# A nanobody against a DUF5753 domain-containing protein

The target was a DUF5753 domain-containing protein from bacterium HR23.

Target sequence: MGRDLDGFCRRLVKKGMAGKASPGRIALEFVDYFALSTYPHLMELHQVLREAGVGELRAERLPSGLRGLHFSYGPDGGDPTILYEQEQWTGAQEHSILHEAYEIIQERLALLVPGY

Starting nanobody, numbered sequentially along the chain: DVQLVESGGGLVQPGGSLRLSCAASGRTVSNYPMGWFRQAPGKAREFVVAIFSDGITYDAVSLEGRFTISRDNAKNTVYLQINSLRPEDTAVYYCASWTPTPGHVSLTASSADYWGQGTLVTVSS

Predicted structure:
Amino acid sequence: MGRDLDGFCRRLVKKGMAGKASPGRIALEFVDYFALSTYPHLMELHQVLREAGVGELRAERLPSGLRGLHFSYGPDGGDPTILYEQEQWTGAQEHSILHEAYEIIQERLALLVPGY
Amino acid sequence: DVQLVESGGGLVQPGGSLRLSCAASGRTVSNYPMGWFRQAPGKAREFVVAIFSDGITYDAVSLEGRFTISRDNAKNTVYLQINSLRPEDTAVYYCASWTPTPGHVSLTASSADYWGQGTLVTVSS
């Protein structure tokens, strides 16, 4: 059974954490759910997030000073794409990826929890 | 207030081409990410393509490069060029605009701030 972002979001809802837990608590749940290192390396993030349902995850030069962006087909559509700025240090790249993953999680929680 | 008005939809044959327009007011199209979504009957709105203030574009990989976004800053208008039209491209096409937060942007339907009313494209043999 593969662990994916939708399953993670449903876990947060089941634990009463959606809209109530700090970003730090959510990050700890994320690390536990996906069996990540506490400070995951770039290759680990690529492997885990692609298995979790991120359809594309890649570095490239982004517009307008952006460090990250994501898009997908509609609110609950297909697999999201995460792009992160290639001209930043590896640690900053990892942070940008996690930021976009967090934003995707928040968007999905908003669909699952009325009034979120 | 921001208003986006699409035009240019219609009936086309497979293999044809069509250019859609999105005239904007209340927001300068060169200062914000602008994009196109489409919605076929019974399906969710899906991302087609976006253009950023510096002219960089992103398009849905599944559309195989058949959809090209451009803009005319003097007319405050964004265009969608659709080539090699297929019956599965039949949908209502929507123009959208986002307000990015510092350092990141979500190019999803749920994060778009403004929408047009849509223009219908029908592709039939």

Nothing was measured in a lab: every structure and outcome here is a computational prediction.

## CDR3 and CDR2 along the target strand

Trial 1 made the CDR3 swaps G103S and L107S, which were predicted to be highly detrimental to binding. In the starting design, the first baseline, G103 formed backbone hydrogen bonds with target R67 and G68, while L107 paired with the backbone of target H70 and rested against F71. The variant had no reliable pose. Serine may have been too small and polar to cover F71, but neither swap was tested alone.

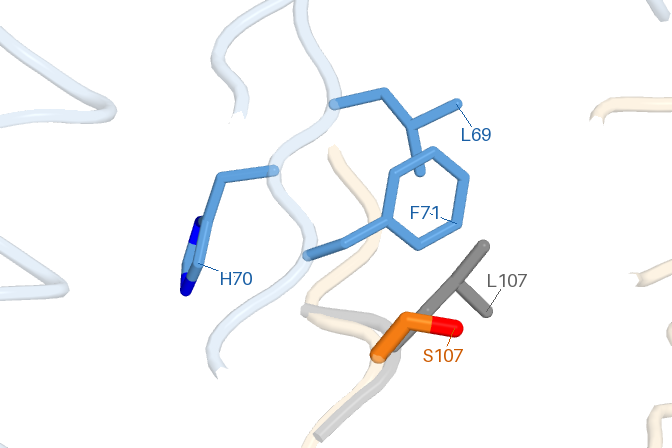
L107S near target L69, H70 and F71, with the old side chain gray, the new one orange and target residues blue. Here and below, any dashes link polar atoms that lie close in one sampled model; a bond that most other predictions lack is treated as absent in the text.

Trial 2, A109S in CDR3, left the predicted hold on the target about as it was. Neither alanine nor serine made a steady contact, so the baseline stayed.

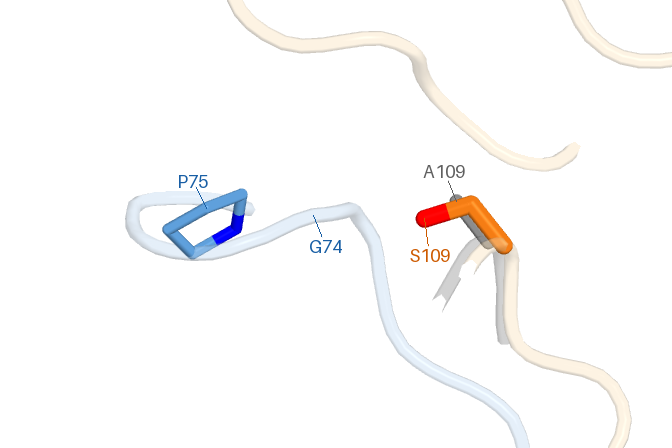
A109S with target G74 and P75.

In trial 3, carrying Y58D in CDR2, the binder was expected to attach far less firmly. Y58 had lain against target P63, L69 and L83, and with aspartate no convincing pose emerged. A short, charged side chain probably could not replace a ring on that hydrophobic patch.

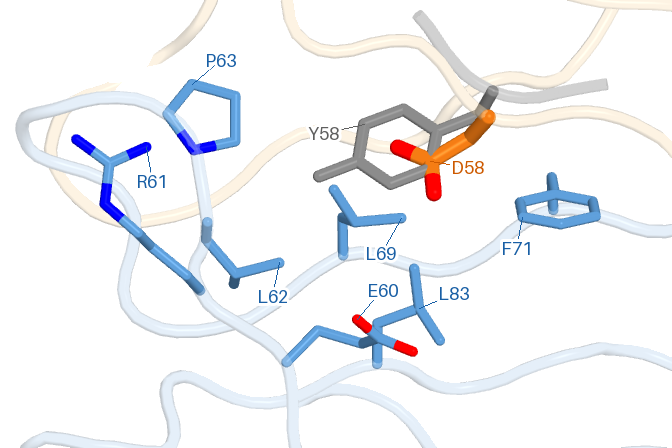
Y58D with target E60, P63, L69, F71 and L83.

Trial 4 tried L107E, which was predicted to be detrimental to binding. Leucine's contacts with target H70 and F71 gave way to an uncertain pose, plausibly because burying a carboxylate against an aromatic ring is costly.

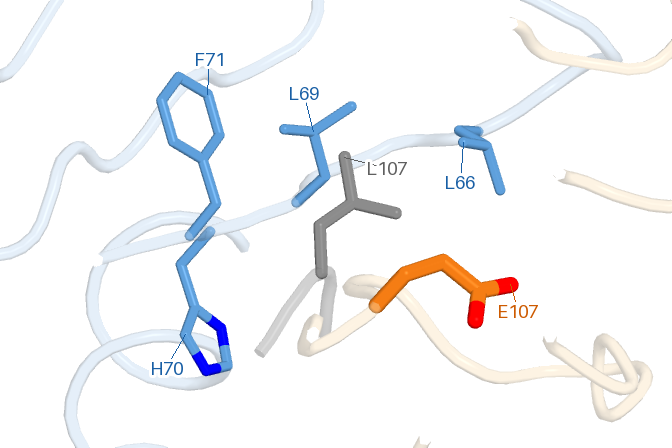
L107E, overlaid on the earlier design's pose, with target L66, L69, H70 and F71.

Trial 5, L107K, left the modelled hold much looser than the baseline's, again without a dependable pose. Since both charges had fared poorly, the surface at target F71 seemed to need a nonpolar partner.

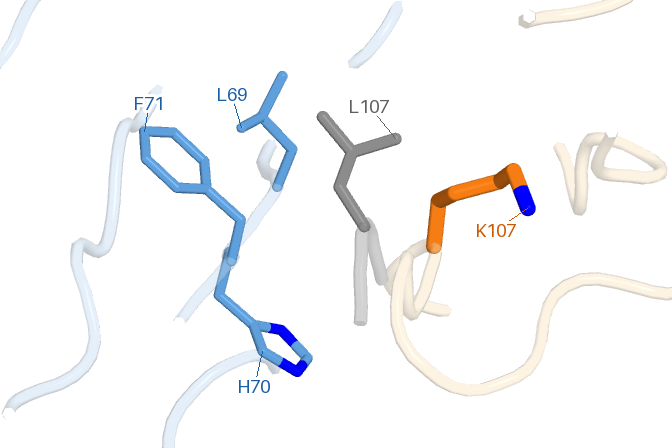
L107K, overlaid on the earlier design's pose, with target L69, H70 and F71.

## The contacts around target P63 to F71

With trial 6's D54N, G103S and S106T, the binder was predicted to attach far less firmly. D54 in CDR2 had touched target P63, G103 had paired with target R67 and G68, and S106 had hydrogen-bonded to target E107. The variant could not be placed with confidence. G103S had now appeared in two large losses, but never alone.

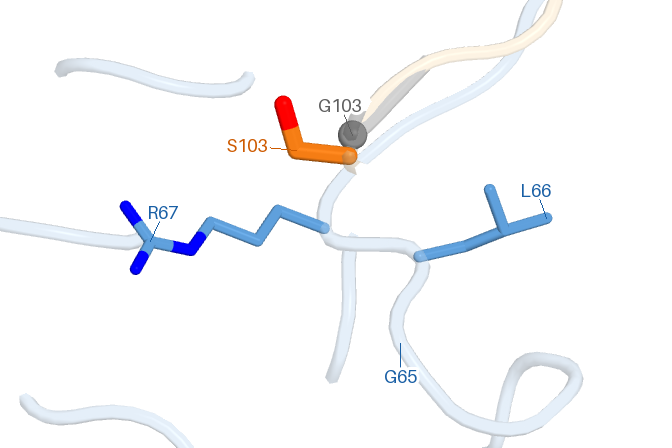
G103S with target G65, L66 and R67.

Trial 7 combined D54Y, V105I and S110A, and the computed effect on binding was detrimental. Y54 lost aspartate's contact with target P63. I105 kept valine's backbone bonds to target G68 and H70 and its contact with L66, but lost L69. Binder position 110 only grazed the target either way. Thinner packing may explain the decline.

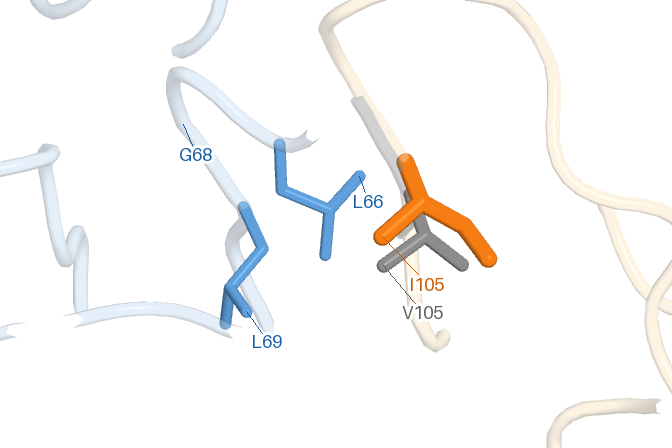
V105I with target L66, G68 and L69.

Trial 8 paired D54Y with L107F, leaving the predicted hold much looser. No credible pose replaced the old contacts with target P63, H70 and F71. D54Y had been compatible with a pose in trial 7, so phenylalanine's bulk was a suspect, though an unproven one.

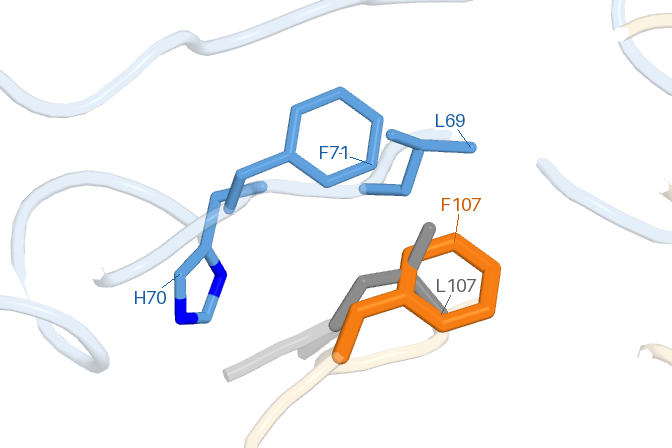
L107F with target L69, H70 and F71.

In trial 9, carrying G103R, V105L and T108S, the binder was expected to attach more firmly, and it became the baseline. R103 kept glycine's backbone bonds and added packing against target R67, despite their like charges. L105 preserved valine's contacts, and S108, like threonine, barely reached the target. Elsewhere, binder Y58 gained a hydrogen bond to target E60, and binder L107 reached target L69. The added contacts may have helped, but no single swap could be credited.

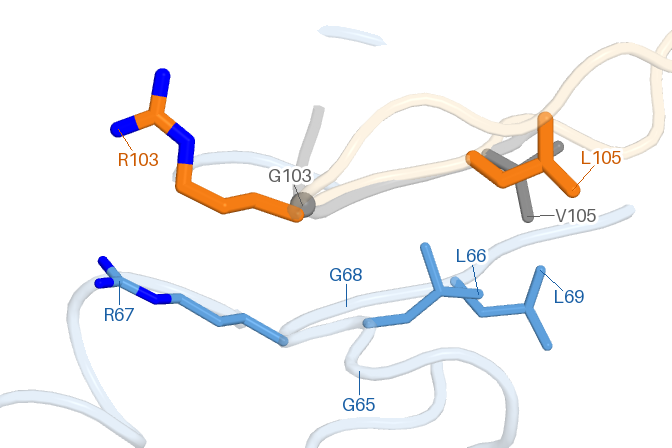
V105L and G103R with target G65, L66, R67, G68 and L69.

Trial 10, L107I, was predicted to be beneficial for binding and was carried forward. Isoleucine gave up target L69, kept F71 and H70, and added a backbone bond to S72. Branching at the beta carbon favors an extended backbone, which may have lengthened the strand pairing. Binder S53 and D54 also gained hydrogen bonds to target S64, and framework F47 met target Y73. Binder L105 lost target L69, and S106 lost its bond to target E107.

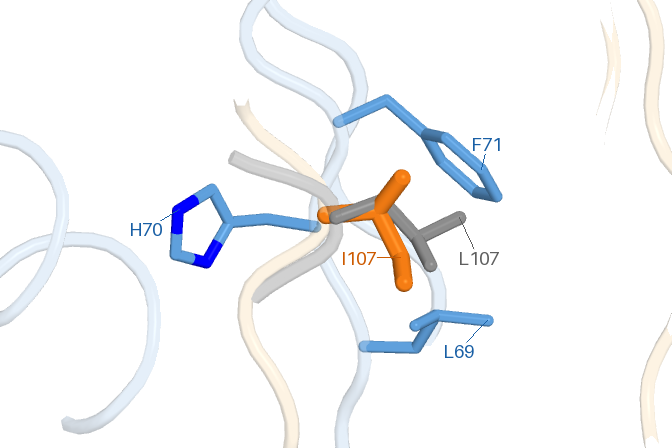
L107I with target L69, H70 and F71.

## CDR2 and the flanks of the CDR3 strand

Trial 11, D54F with S108Y, left the computed hold much looser than the new baseline's. D54 had touched target P63 and bonded to the S64 backbone, while S108 had sat against target S72. The variant had no trustworthy pose, perhaps because rings crowded sites that had held small polar residues.

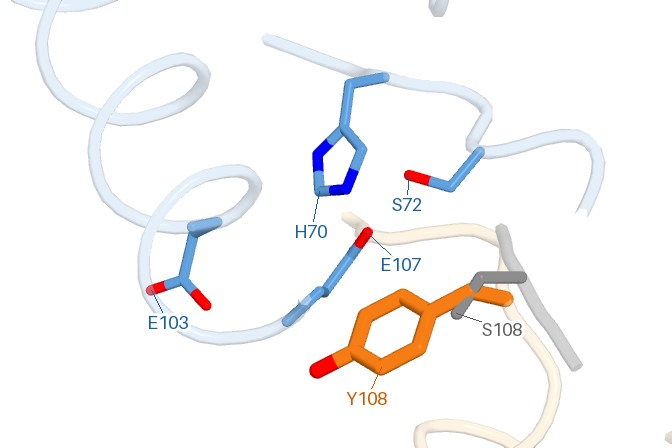
S108Y with target H70, S72, E103 and E107.

With D54N, Y58I and S106Y in trial 12, the binder was predicted to attach far less firmly, and its pose was unresolved. D54 had contacted target P63 and S64, and S106 had only skimmed the surface. Y58 had bonded to target E60 and covered P63, L69, F71 and L83, so its replacement was a likely contributor.

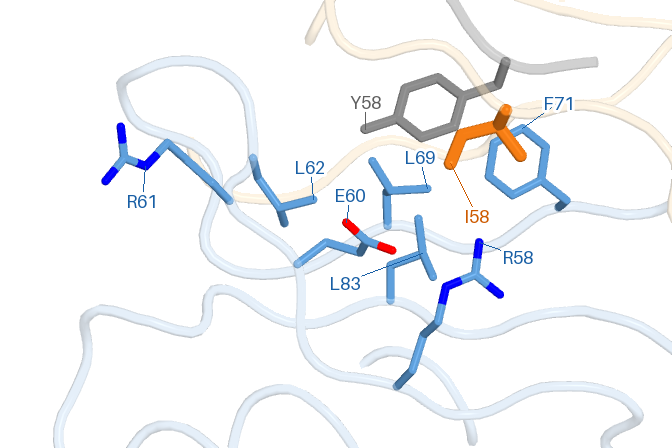
Y58I with target E60, L62, L69, F71 and L83.

Trial 13 brought I56D, L105E and S110N, predicted together to be highly detrimental to binding. D56 still touched target P63 and added a bond to the S64 backbone. E105 kept leucine's backbone pairing and contact with target L66, while N110 remained peripheral. Among other shifts, binder F52 lost target L69, A44 lost target P75, and S53 lost its bond to target S64. Placing carboxylates against nonpolar residues probably cost more than new hydrogen bonds repaid.

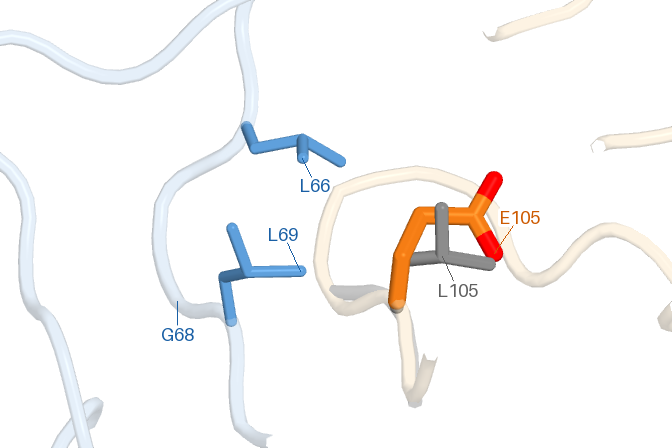
L105E with target L66, G68 and L69.

Trial 14, R103L with S108K, left the modelled hold much looser. L103 kept the backbone bonds and packing at target R67 while removing the like-charge pairing. K108 still touched target S72 and added a salt bridge to target E107. These contacts looked favorable and did not explain the loss.

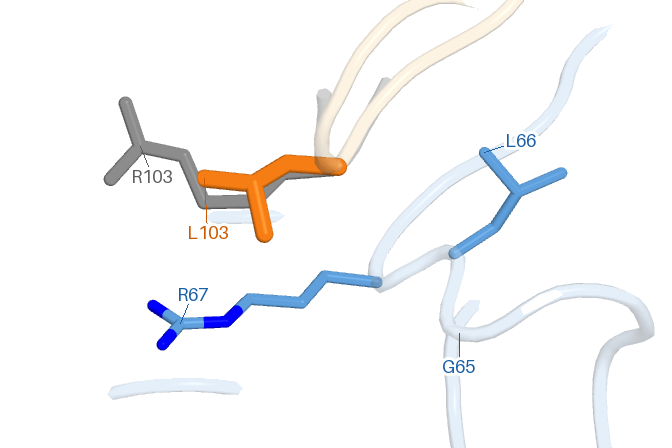
R103L with target G65, L66 and R67.

## CDR3 between the target loop and helix

In trial 15, carrying P100I and P102R, the binder was expected to attach more firmly, and it became the baseline. Neither proline had made a steady contact. I100 now nestled against target L66, and R102 brushed target L66 and H99. Binder L105 regained target L69, while S108 lost target S72. Better cover of L66, or a loop freed of two prolines, could account for the gain.

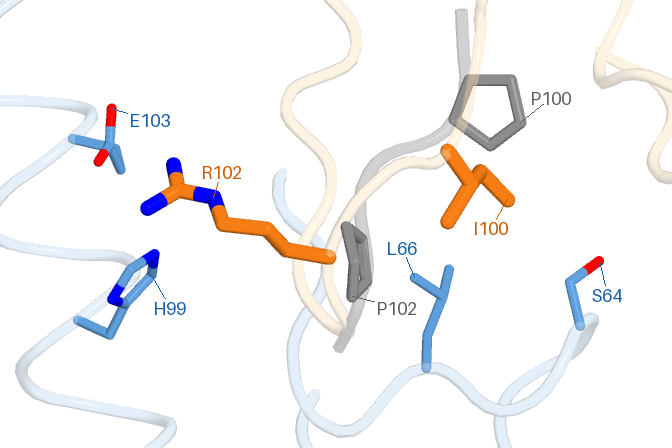
P100I and P102R with target S64, L66, H99 and E103.

Trial 16 combined I56F, Y58I and H104V, predicted to be highly detrimental to binding. F56 added target L83 to its P63 contact, but I58 kept only F71 of tyrosine's partners. H104 had touched target R67, S96 and H99 and hydrogen-bonded to E100, whereas valine merely touched H99 and E100. Binder I107 also lost its bond to target S72. Shrinking two well-connected polar rings probably outweighed the added contact.

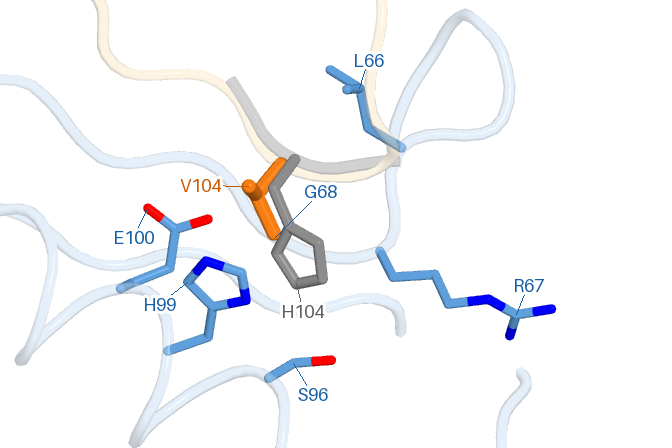
H104V with target L66, R67, S96, H99 and E100.

Trial 17, L105M with I107L, left the predicted hold looser than the baseline's. M105 matched leucine's contacts. L107 regained target L69 but lost the backbone bond to S72, mirroring trial 10. Binder S106 gained hydrogen bonds, while F47, S53 and I100 lost contacts. The result fitted a preference for isoleucine at binder 107, although methionine may have contributed.

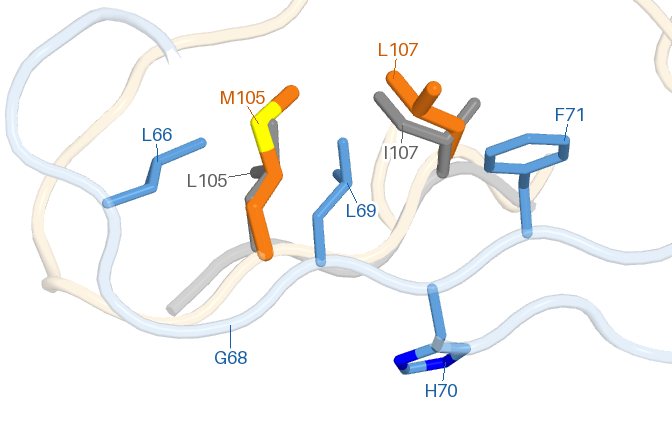
L105M and I107L with target L66, G68, L69, H70 and F71.

## The whole interface

The best design was that of trial 15, carrying P100I, P102R, G103R, V105L, L107I and T108S. It was predicted to bind far better than the start, with a confidently modelled interface.

Final sequence: DVQLVESGGGLVQPGGSLRLSCAASGRTVSNYPMGWFRQAPGKAREFVVAIFSDGITYDAVSLEGRFTISRDNAKNTVYLQINSLRPEDTAVYYCASWTITRRHLSISASSADYWGQGTLVTVSS

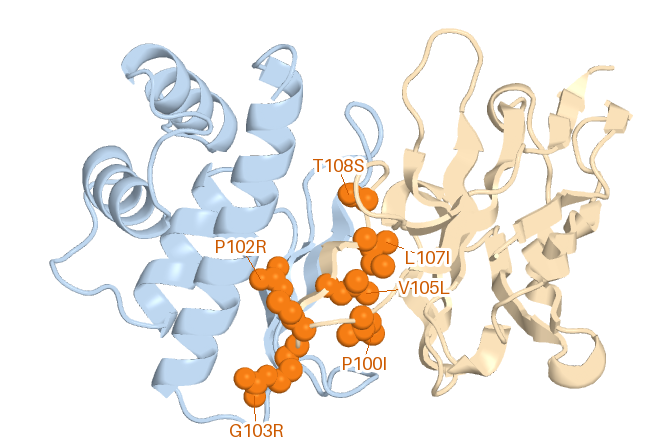
The final complex, with the target pale blue, the binder pale orange and side chains that differ from the start as orange spheres.

The predictions favored a CDR3 whose backbone at 103, 105 and 107 paired with target R67, G68, H70 and S72. Isoleucine suited binder 107, beside target F71, and tyrosine suited binder 58, covering the hydrophobic patch around target L69 and bonding to E60. These two positions had the clearest evidence, from single swaps.

With less certainty, the predictions favored aliphatic residues at binder 100 and 105 against target L66, arginine at 103, and histidine at 104 facing the target helix. The best design also kept F52, D54 and I56 around target P63, and framework F47 against target F71 and Y73.

The predictions argued against charge at binder 107 and aspartate at 58. Acids at 56 and 105, and large residues at 54, 106 and 108, also fared poorly, though only in combination with other swaps.